# A minibinder against a RimI-like acetylase

The binder covered a mixed surface on the ribosomal protein S18 acetylase RimI-like enzyme from Actinomycetes: a helical face rich in hydrophobic side chains, the neighbouring strands, an acidic patch and a proline-rich loop. All structures and binding outcomes here were computed, and none has been measured.

Target: MPLDIRPPRPDELSLLEQIENDADALLRDLLDPPTWWPAPTGAERAAESGFLLVADVSGGEGEEAGESVIAGFVHVLELDGHAHLEQLSMSPAHGRRGYGRKLVEAAMAYARDRGHDRMSLRTFADVPWNAPFYARLGFAVTEPRSGFELMLVETENRMGLDALGPRVQMTAEL

Starting binder: SIVDEIEKFAEENRPKLPTLHVRLVKRLASRYRRLVEEGASEEEIEAALKQLIEVGFEVIEWLQQ

In silico complex, binder last:
Amino acid sequence: MPLDIRPPRPDELSLLEQIENDADALLRDLLDPPTWWPAPTGAERAAESGFLLVADVSGGEGEEAGESVIAGFVHVLELDGHAHLEQLSMSPAHGRRGYGRKLVEAAMAYARDRGHDRMSLRTFADVPWNAPFYARLGFAVTEPRSGFELMLVETENRMGLDALGPRVQMTAEL
Amino acid sequence: SIVDEIEKFAEENRPKLPTLHVRLVKRLASRYRRLVEEGASEEEIEAALKQLIEVGFEVIEWLQQ
Repeated sequence: MPLDIRPPRPDELSLLEQIENDADALLRDLLDPPTWWPAPTGAERAAESGFLLVADVSGGEGEEAGESVIAGFVHVLELDGHAHLEQLSMSPAHGRRGYGRKLVEAAMAYARDRGHDRMSLRTFADVPWNAPFYARLGFAVTEPRSGFELMLVETENRMGLDALGPRVQMTAEL
Repeated sequence: SIVDEIEKFAEENRPKLPTLHVRLVKRLASRYRRLVEEGASEEEIEAALKQLIEVGFEVIEWLQQ
């Protein structure tokens, strides 16, 4: 049972911050930003709306005494009737194994089971592993329209994300 | 201080706010504190405070919807 996608245990929350910061290094190298924010703590993410899922890839027999190996996580916000994929972060040590796709597929199924009929996200349009990755999962570029979606655009602009490259909203039906 | 109060208010309302918005408040609060600590010009300090207050108003408006 090499892959288990599930909510994180409380003792795994501190790993999420580290995974996100490590994953962001690739994006920072590409974008060369003058500033960058560290990831939120796991406790901060756990206090936010919606749900978290982790990709537990603990090895089979022979793995050392009970340690989880978490390859990545996804956080979906549930605010104002929106299911919004806020963060997908994959440990670089476990990249290119399809775990990111499986995490997003699981998040979409989780959101559907919770009653949502669509999922949105925001990403850099021109980052080669972002928008094309989501497009293969059924996300398509859409225009922000709701108060929630427009607030996200405004917040990104105040943070200066738009200065790092074009940003886009993508939406999938669930 | 007003900076501490805005940051505390955003943190207390984290379950009702988008992640990015809370991060923006915390970034602006940290920037303000750094500018004061470094002895930046009064103009820079006032501009940083104004930005934080504007975002604080957005938090209030969002929560009142």

The binder had three helices and 65 residues. Its first helix faced the target's acidic Glu44 and Glu48, its second lay between the target's Trp37–Pro40 loop and Phe148–Met159 helix, and its third also met that helix. Each design was built on, and compared with, the best so far: the working design.

## Design 1: R23Q/E54L

Bearing R23Q/E54L, the binder was predicted to bind less strongly. Its Arg23 had formed a salt bridge with target Glu20 and a hydrogen bond to the Pro38 backbone, while its Glu54 had paired with target Arg158. Removing both charges may explain why no reliable binding mode emerged.

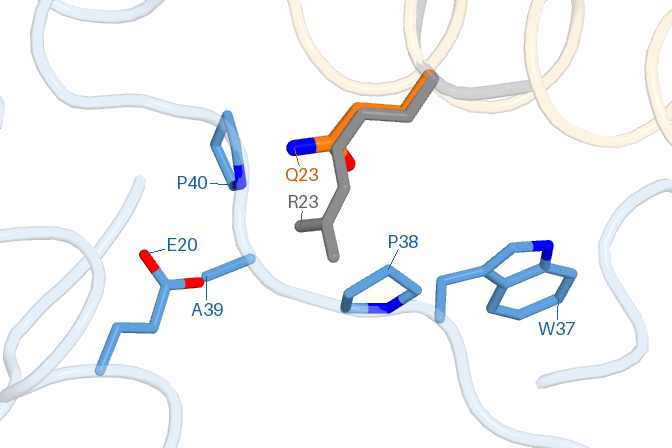
R23Q overlaid on the earlier pose near Glu20 and Pro38, with the old side chain gray, the new one orange and target residues blue. Only one of the repeated predictions is pictured each time, with dashes for its possible hydrogen bonds; only those that persist from model to model count as bonds in the text.

## Design 2: L20V/L24I

Variant L20V/L24I was predicted to lower affinity. Both leucines, on the binder's second helix, had rested against target Thr155 and Met159. The variant could not be placed with confidence; its β-branched replacements were still hydrophobic, but perhaps the wrong shape.

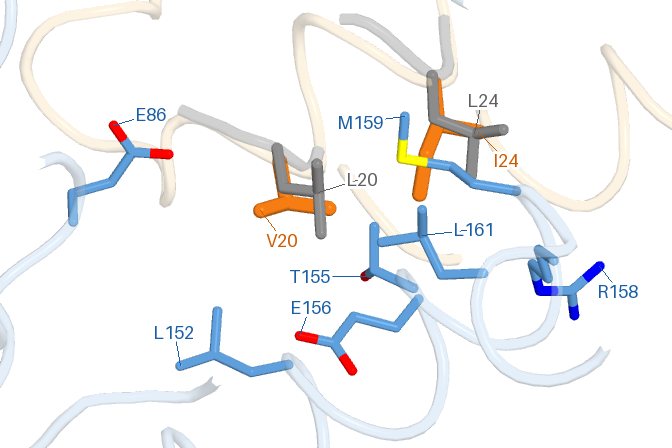
L20V/L24I overlaid on the earlier pose, beside target Thr155, Arg158 and Met159.

## Design 3: R14M/L20R

Adding R14M/L20R made little difference to predicted binding, and the working design stayed. Binder Arg14 had formed salt bridges with target Glu44 and Glu48. The binder now sat differently, with neither new residue in sustained contact, so the tie said little about the original site.

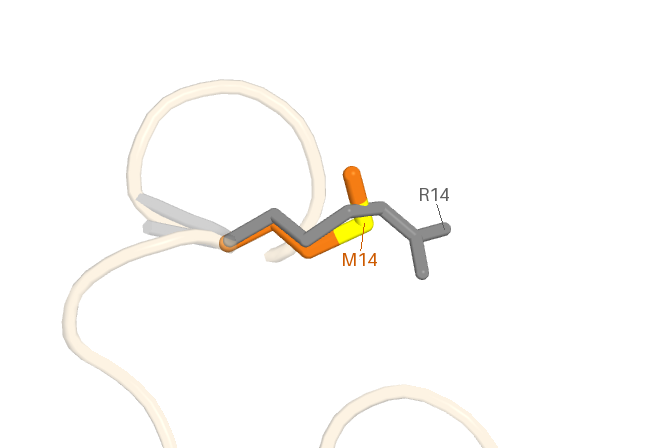
R14M with the old binder overlaid on the new pose, where no target residue is near enough to draw.

## Design 4: H21N/E58D

Computationally, H21N/E58D compared unfavorably with the working design, and its placement was uncertain. Binder His21 had touched target Met151 and hydrogen-bonded to Thr155. Glu58, on the binder's third helix, had paired with target Arg158, which a shorter aspartate might struggle to reach.

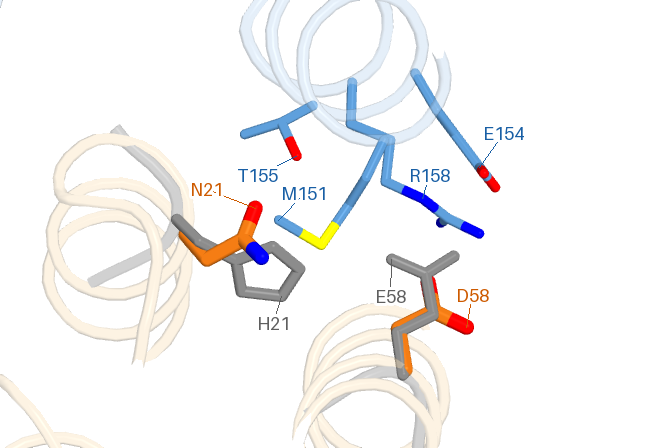
H21N/E58D overlaid on the earlier pose, near target Met151, Thr155 and Arg158.

## Design 5: L17F/E58Q

Applied to the working design, L17F/E58Q disfavored binding in the model. Leu17, in a binder loop, had only grazed target Leu79. Glutamine at 58 would relieve repulsion from target Glu154 but forfeit the Arg158 salt bridge. No dependable complex emerged to separate the changes.

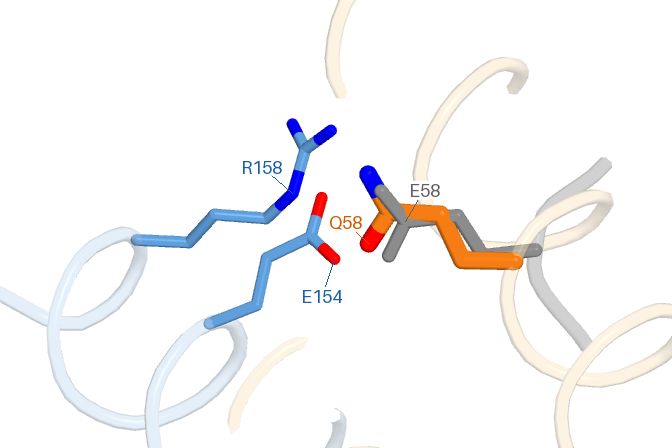
E58Q overlaid on the earlier pose, beside target Glu154 and Arg158.

## Design 6: F9L/H21A

With F9L/H21A, the binder was predicted to bind far more strongly, and this became the working design. Binder position 9 had no lasting target contact before or after. Ala21 merely brushed target Met151 and Thr155, giving up the histidine's hydrogen bond, and binder Pro18 lost touch with target Phe148. The contacts did not explain the gain, and neither change could be credited alone.

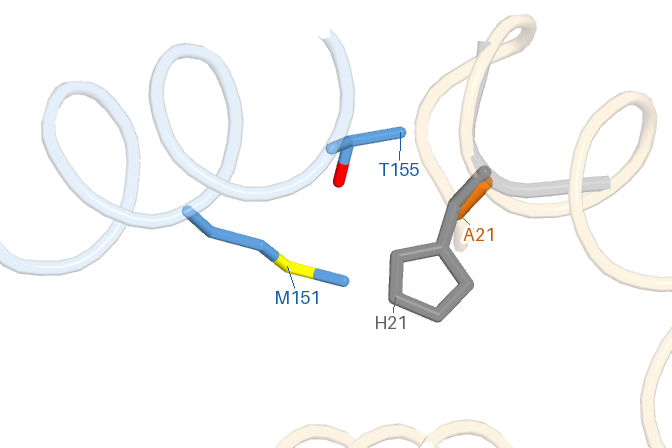
H21A beside target Met151 and Thr155.

## Design 7: T19V/R27L

Variant T19V/R27L was modelled as sharply affinity-lowering, with no trustworthy pose. Binder Thr19 had hydrogen-bonded to target Glu48, while Arg27 had lain against target Trp37 and hydrogen-bonded to the Met159 backbone. Neither replacement side chain could supply such bonds.

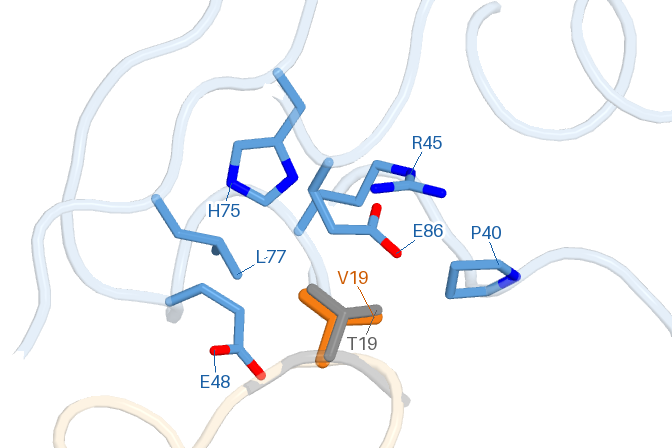
T19V among target Arg45, Glu48 and Glu86.

## Design 8: L24T/W62V

Adding L24T/W62V was expected to make binding much weaker. Binder Leu24 had contacted target Thr155, Arg158 and Met159, and Trp62, near the binder's C-terminus, had covered target Phe148 and Met151. The binder found no settled position, plausibly because both smaller residues offered less hydrophobic surface.

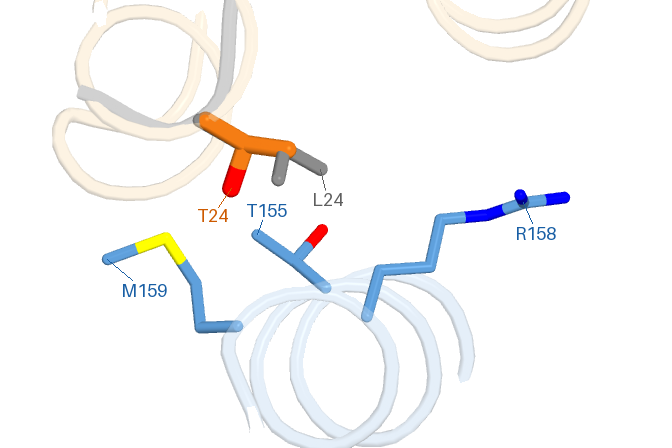
L24T overlaid on the earlier pose, against target Thr155, Arg158 and Met159.

## Design 9: K16N/P18G

Computationally, K16N/P18G fared far worse than the working design and could not be positioned reliably. Binder Lys16 had only skimmed target Leu79, but Pro18 had nestled against Leu79, Met151 and Leu152. Glycine would remove that ring and probably loosen the loop leading into the second helix.

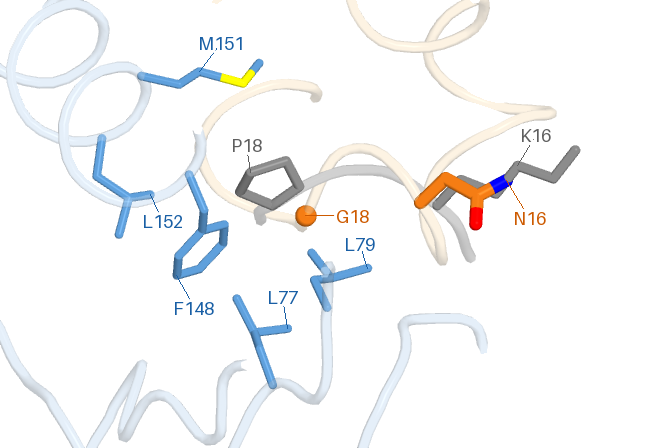
K16N/P18G overlaid on the earlier pose, near target Leu79, Met151 and Leu152.

## Design 10: T19M/A21I

Applied to the working design, T19M/A21I was roughly neutral for predicted binding and was not kept. Binder Met19 retained target Glu48 and Glu86, reached Pro40, Glu44 and Arg45, and hydrogen-bonded to Glu48 through backbone. Ile21 sat more fully against target Met151 and Thr155, and binder Pro18 regained Phe148. The broader contact brought no clear benefit.

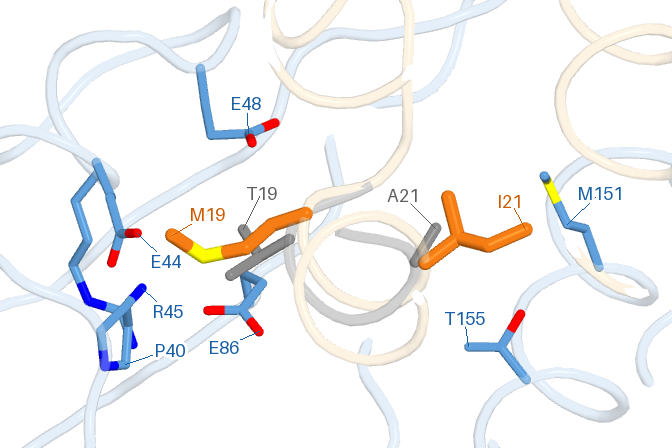
T19M/A21I with target Pro40, Glu48, Met151 and Thr155.

## Design 11: L24E/W62F

Bearing L24E/W62F, the binder was predicted to bind less strongly. Its Phe62 still covered target Phe148 and Met151, but Glu24 kept only Thr155, losing Arg158 and Met159. Binder Arg27 also lost its hydrogen bond to the Met159 backbone, although Pro18 gained Phe148. A carboxylate probably suited the surface around Met159 poorly.

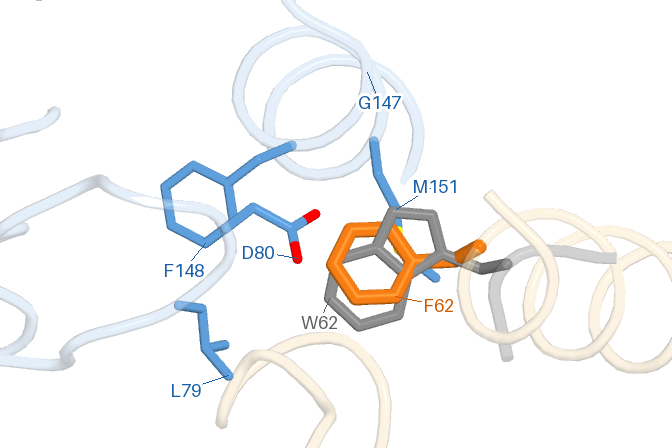
W62F beside target Phe148 and Met151.

## Design 12: L20R/W62L

Variant L20R/W62L was predicted to lower affinity greatly and gave no credible complex. It put a charge where binder Leu20 had met target Thr155, Glu156 and Met159, and removed the aromatic ring over target Phe148. L20R had tied in design 3, but with another partner change and another pose.

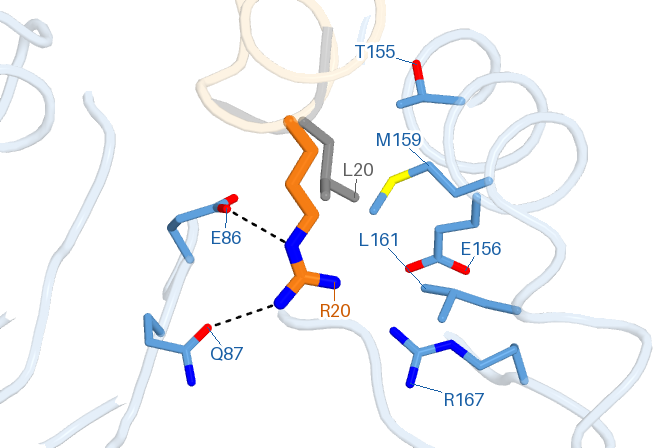
L20R near target Thr155, Glu156 and Met159.

## Design 13: R23I/E58V

Adding R23I/E58V made modelled binding much weaker and left the pose unresolved. Binder Arg23 had hydrogen-bonded to the target's Pro38 backbone and lain against Pro40, while Glu58 had paired with target Arg158. Both replacements removed a nearby like-charge repulsion, but neither could make the polar interactions.

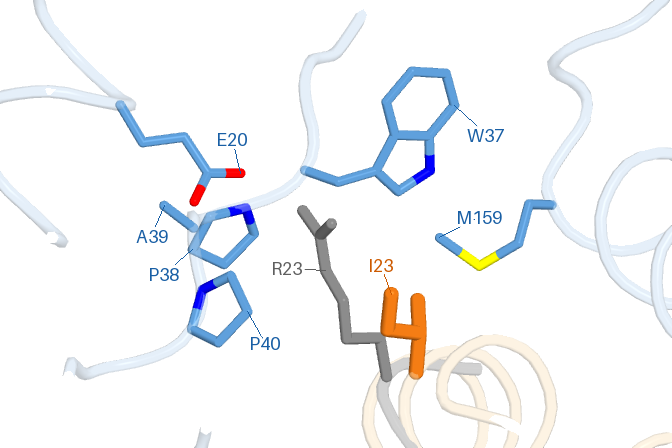
R23I overlaid on the earlier pose, near target Glu20, Pro38 and Pro40.

## Design 14: V22I/R34K

Computationally, V22I/R34K compared favorably with the working design and replaced it, retaining F9L/H21A. Both changes lay on the binder's second helix. Val22 had made no persistent target contact, whereas the longer Ile22 reached target Glu48. Position 34 stayed out of the interface. The added packing is a plausible cause, though V22I was never tried alone.

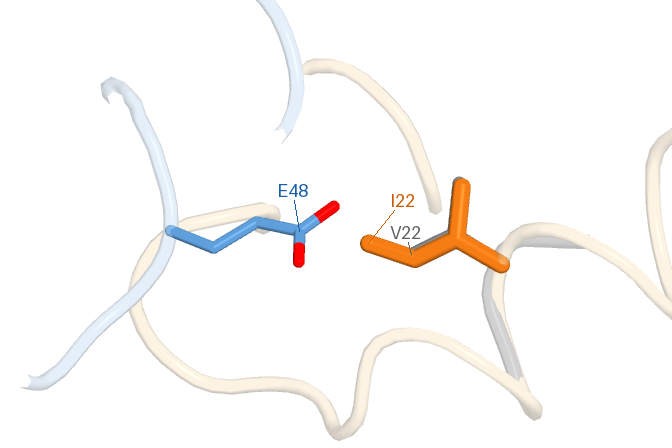
V22I beside target Glu48.

## Design 15: R23Y/E58D

Applied to the new working design, R23Y/E58D strongly disfavored predicted binding, with no convincing placement. Tyrosine could not reproduce binder Arg23's salt bridge to target Glu20. Aspartate again shortened the side chain that had reached target Arg158.

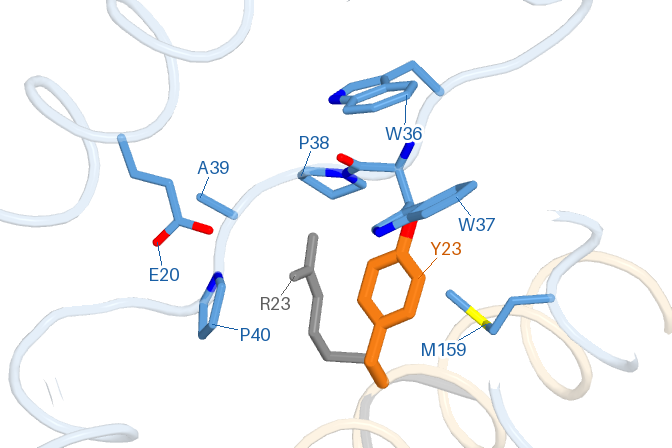
R23Y overlaid on the earlier pose, near target Glu20, Trp37 and Pro38.

## Design 16: T19Q/W62M

With T19Q/W62M, the binder was predicted to bind far less strongly, and its position was uncertain. Its Thr19 had hydrogen-bonded to target Glu48, and Trp62 had contacted target Asp80, Phe148 and Met151. Since a long side chain at 19 had been accommodated in design 10, losing the aromatic ring seemed the likelier cause.

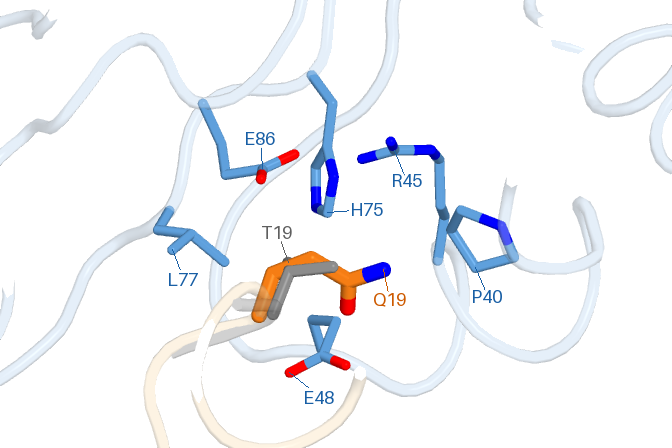
T19Q among target Arg45, Glu48 and Glu86.

## Design 17: R23F/R27L

Variant R23F/R27L was modelled as severely affinity-lowering, without a dependable binding mode. Binder Arg23 had engaged target Glu20 and Pro38, while Arg27 had hydrogen-bonded to target Thr35 and the Met159 backbone. Hydrophobic replacements could presumably still touch the loop, but could not supply these polar links.

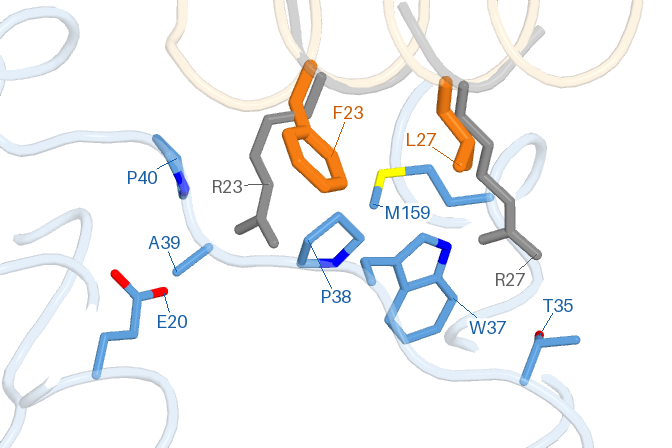
R23F/R27L overlaid on the earlier pose, near target Glu20, Thr35, Pro38 and Met159.

## What the target wants

The best binder was design 14, carrying F9L/H21A/V22I/R34K. Its predicted binding was far better than the starting binder's, and its interface was modelled with confidence.

Final binder: SIVDEIEKLAEENRPKLPTLAIRLVKRLASRYRKLVEEGASEEEIEAALKQLIEVGFEVIEWLQQ

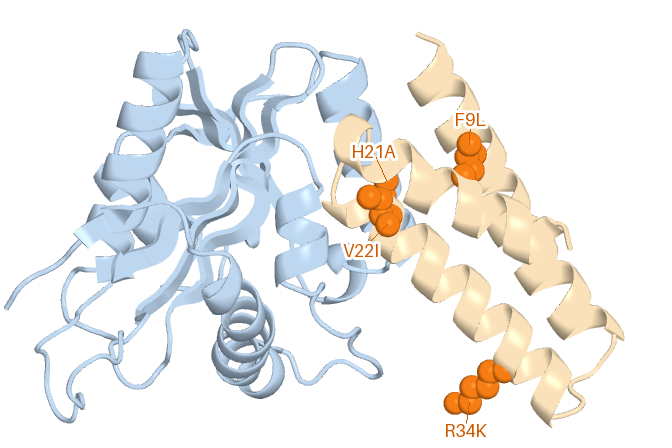
The final complex, with the target pale blue, the binder pale orange and side chains that differ from the start as orange spheres.

Because changes came in pairs, preferences at single positions remain inferences. Against the target's Phe148–Met159 helix, the predictions favor a hydrophobic set on the binder: Pro18, leucines at 20 and 24, and a large aromatic at 62, preferably tryptophan. Alanine suited position 21, and isoleucine was tolerated alongside Met19.

Around that set, they favor long charged side chains: binder Arg23 toward target Glu20 and Pro38, Arg27 toward Thr35, Trp37 and Met159, and Glu54 and Glu58 toward Arg158. At the target's Glu44/Glu48 patch, the favored binder kept Arg14, Thr19 and Lys26, the last untested, and added Ile22.

The predictions argue against removing the charges at binder positions 23, 27 and 58, shortening Glu58, replacing the two leucines or Pro18, and losing the aromatic ring at 62. Extra contacts alone did not guarantee better predicted binding.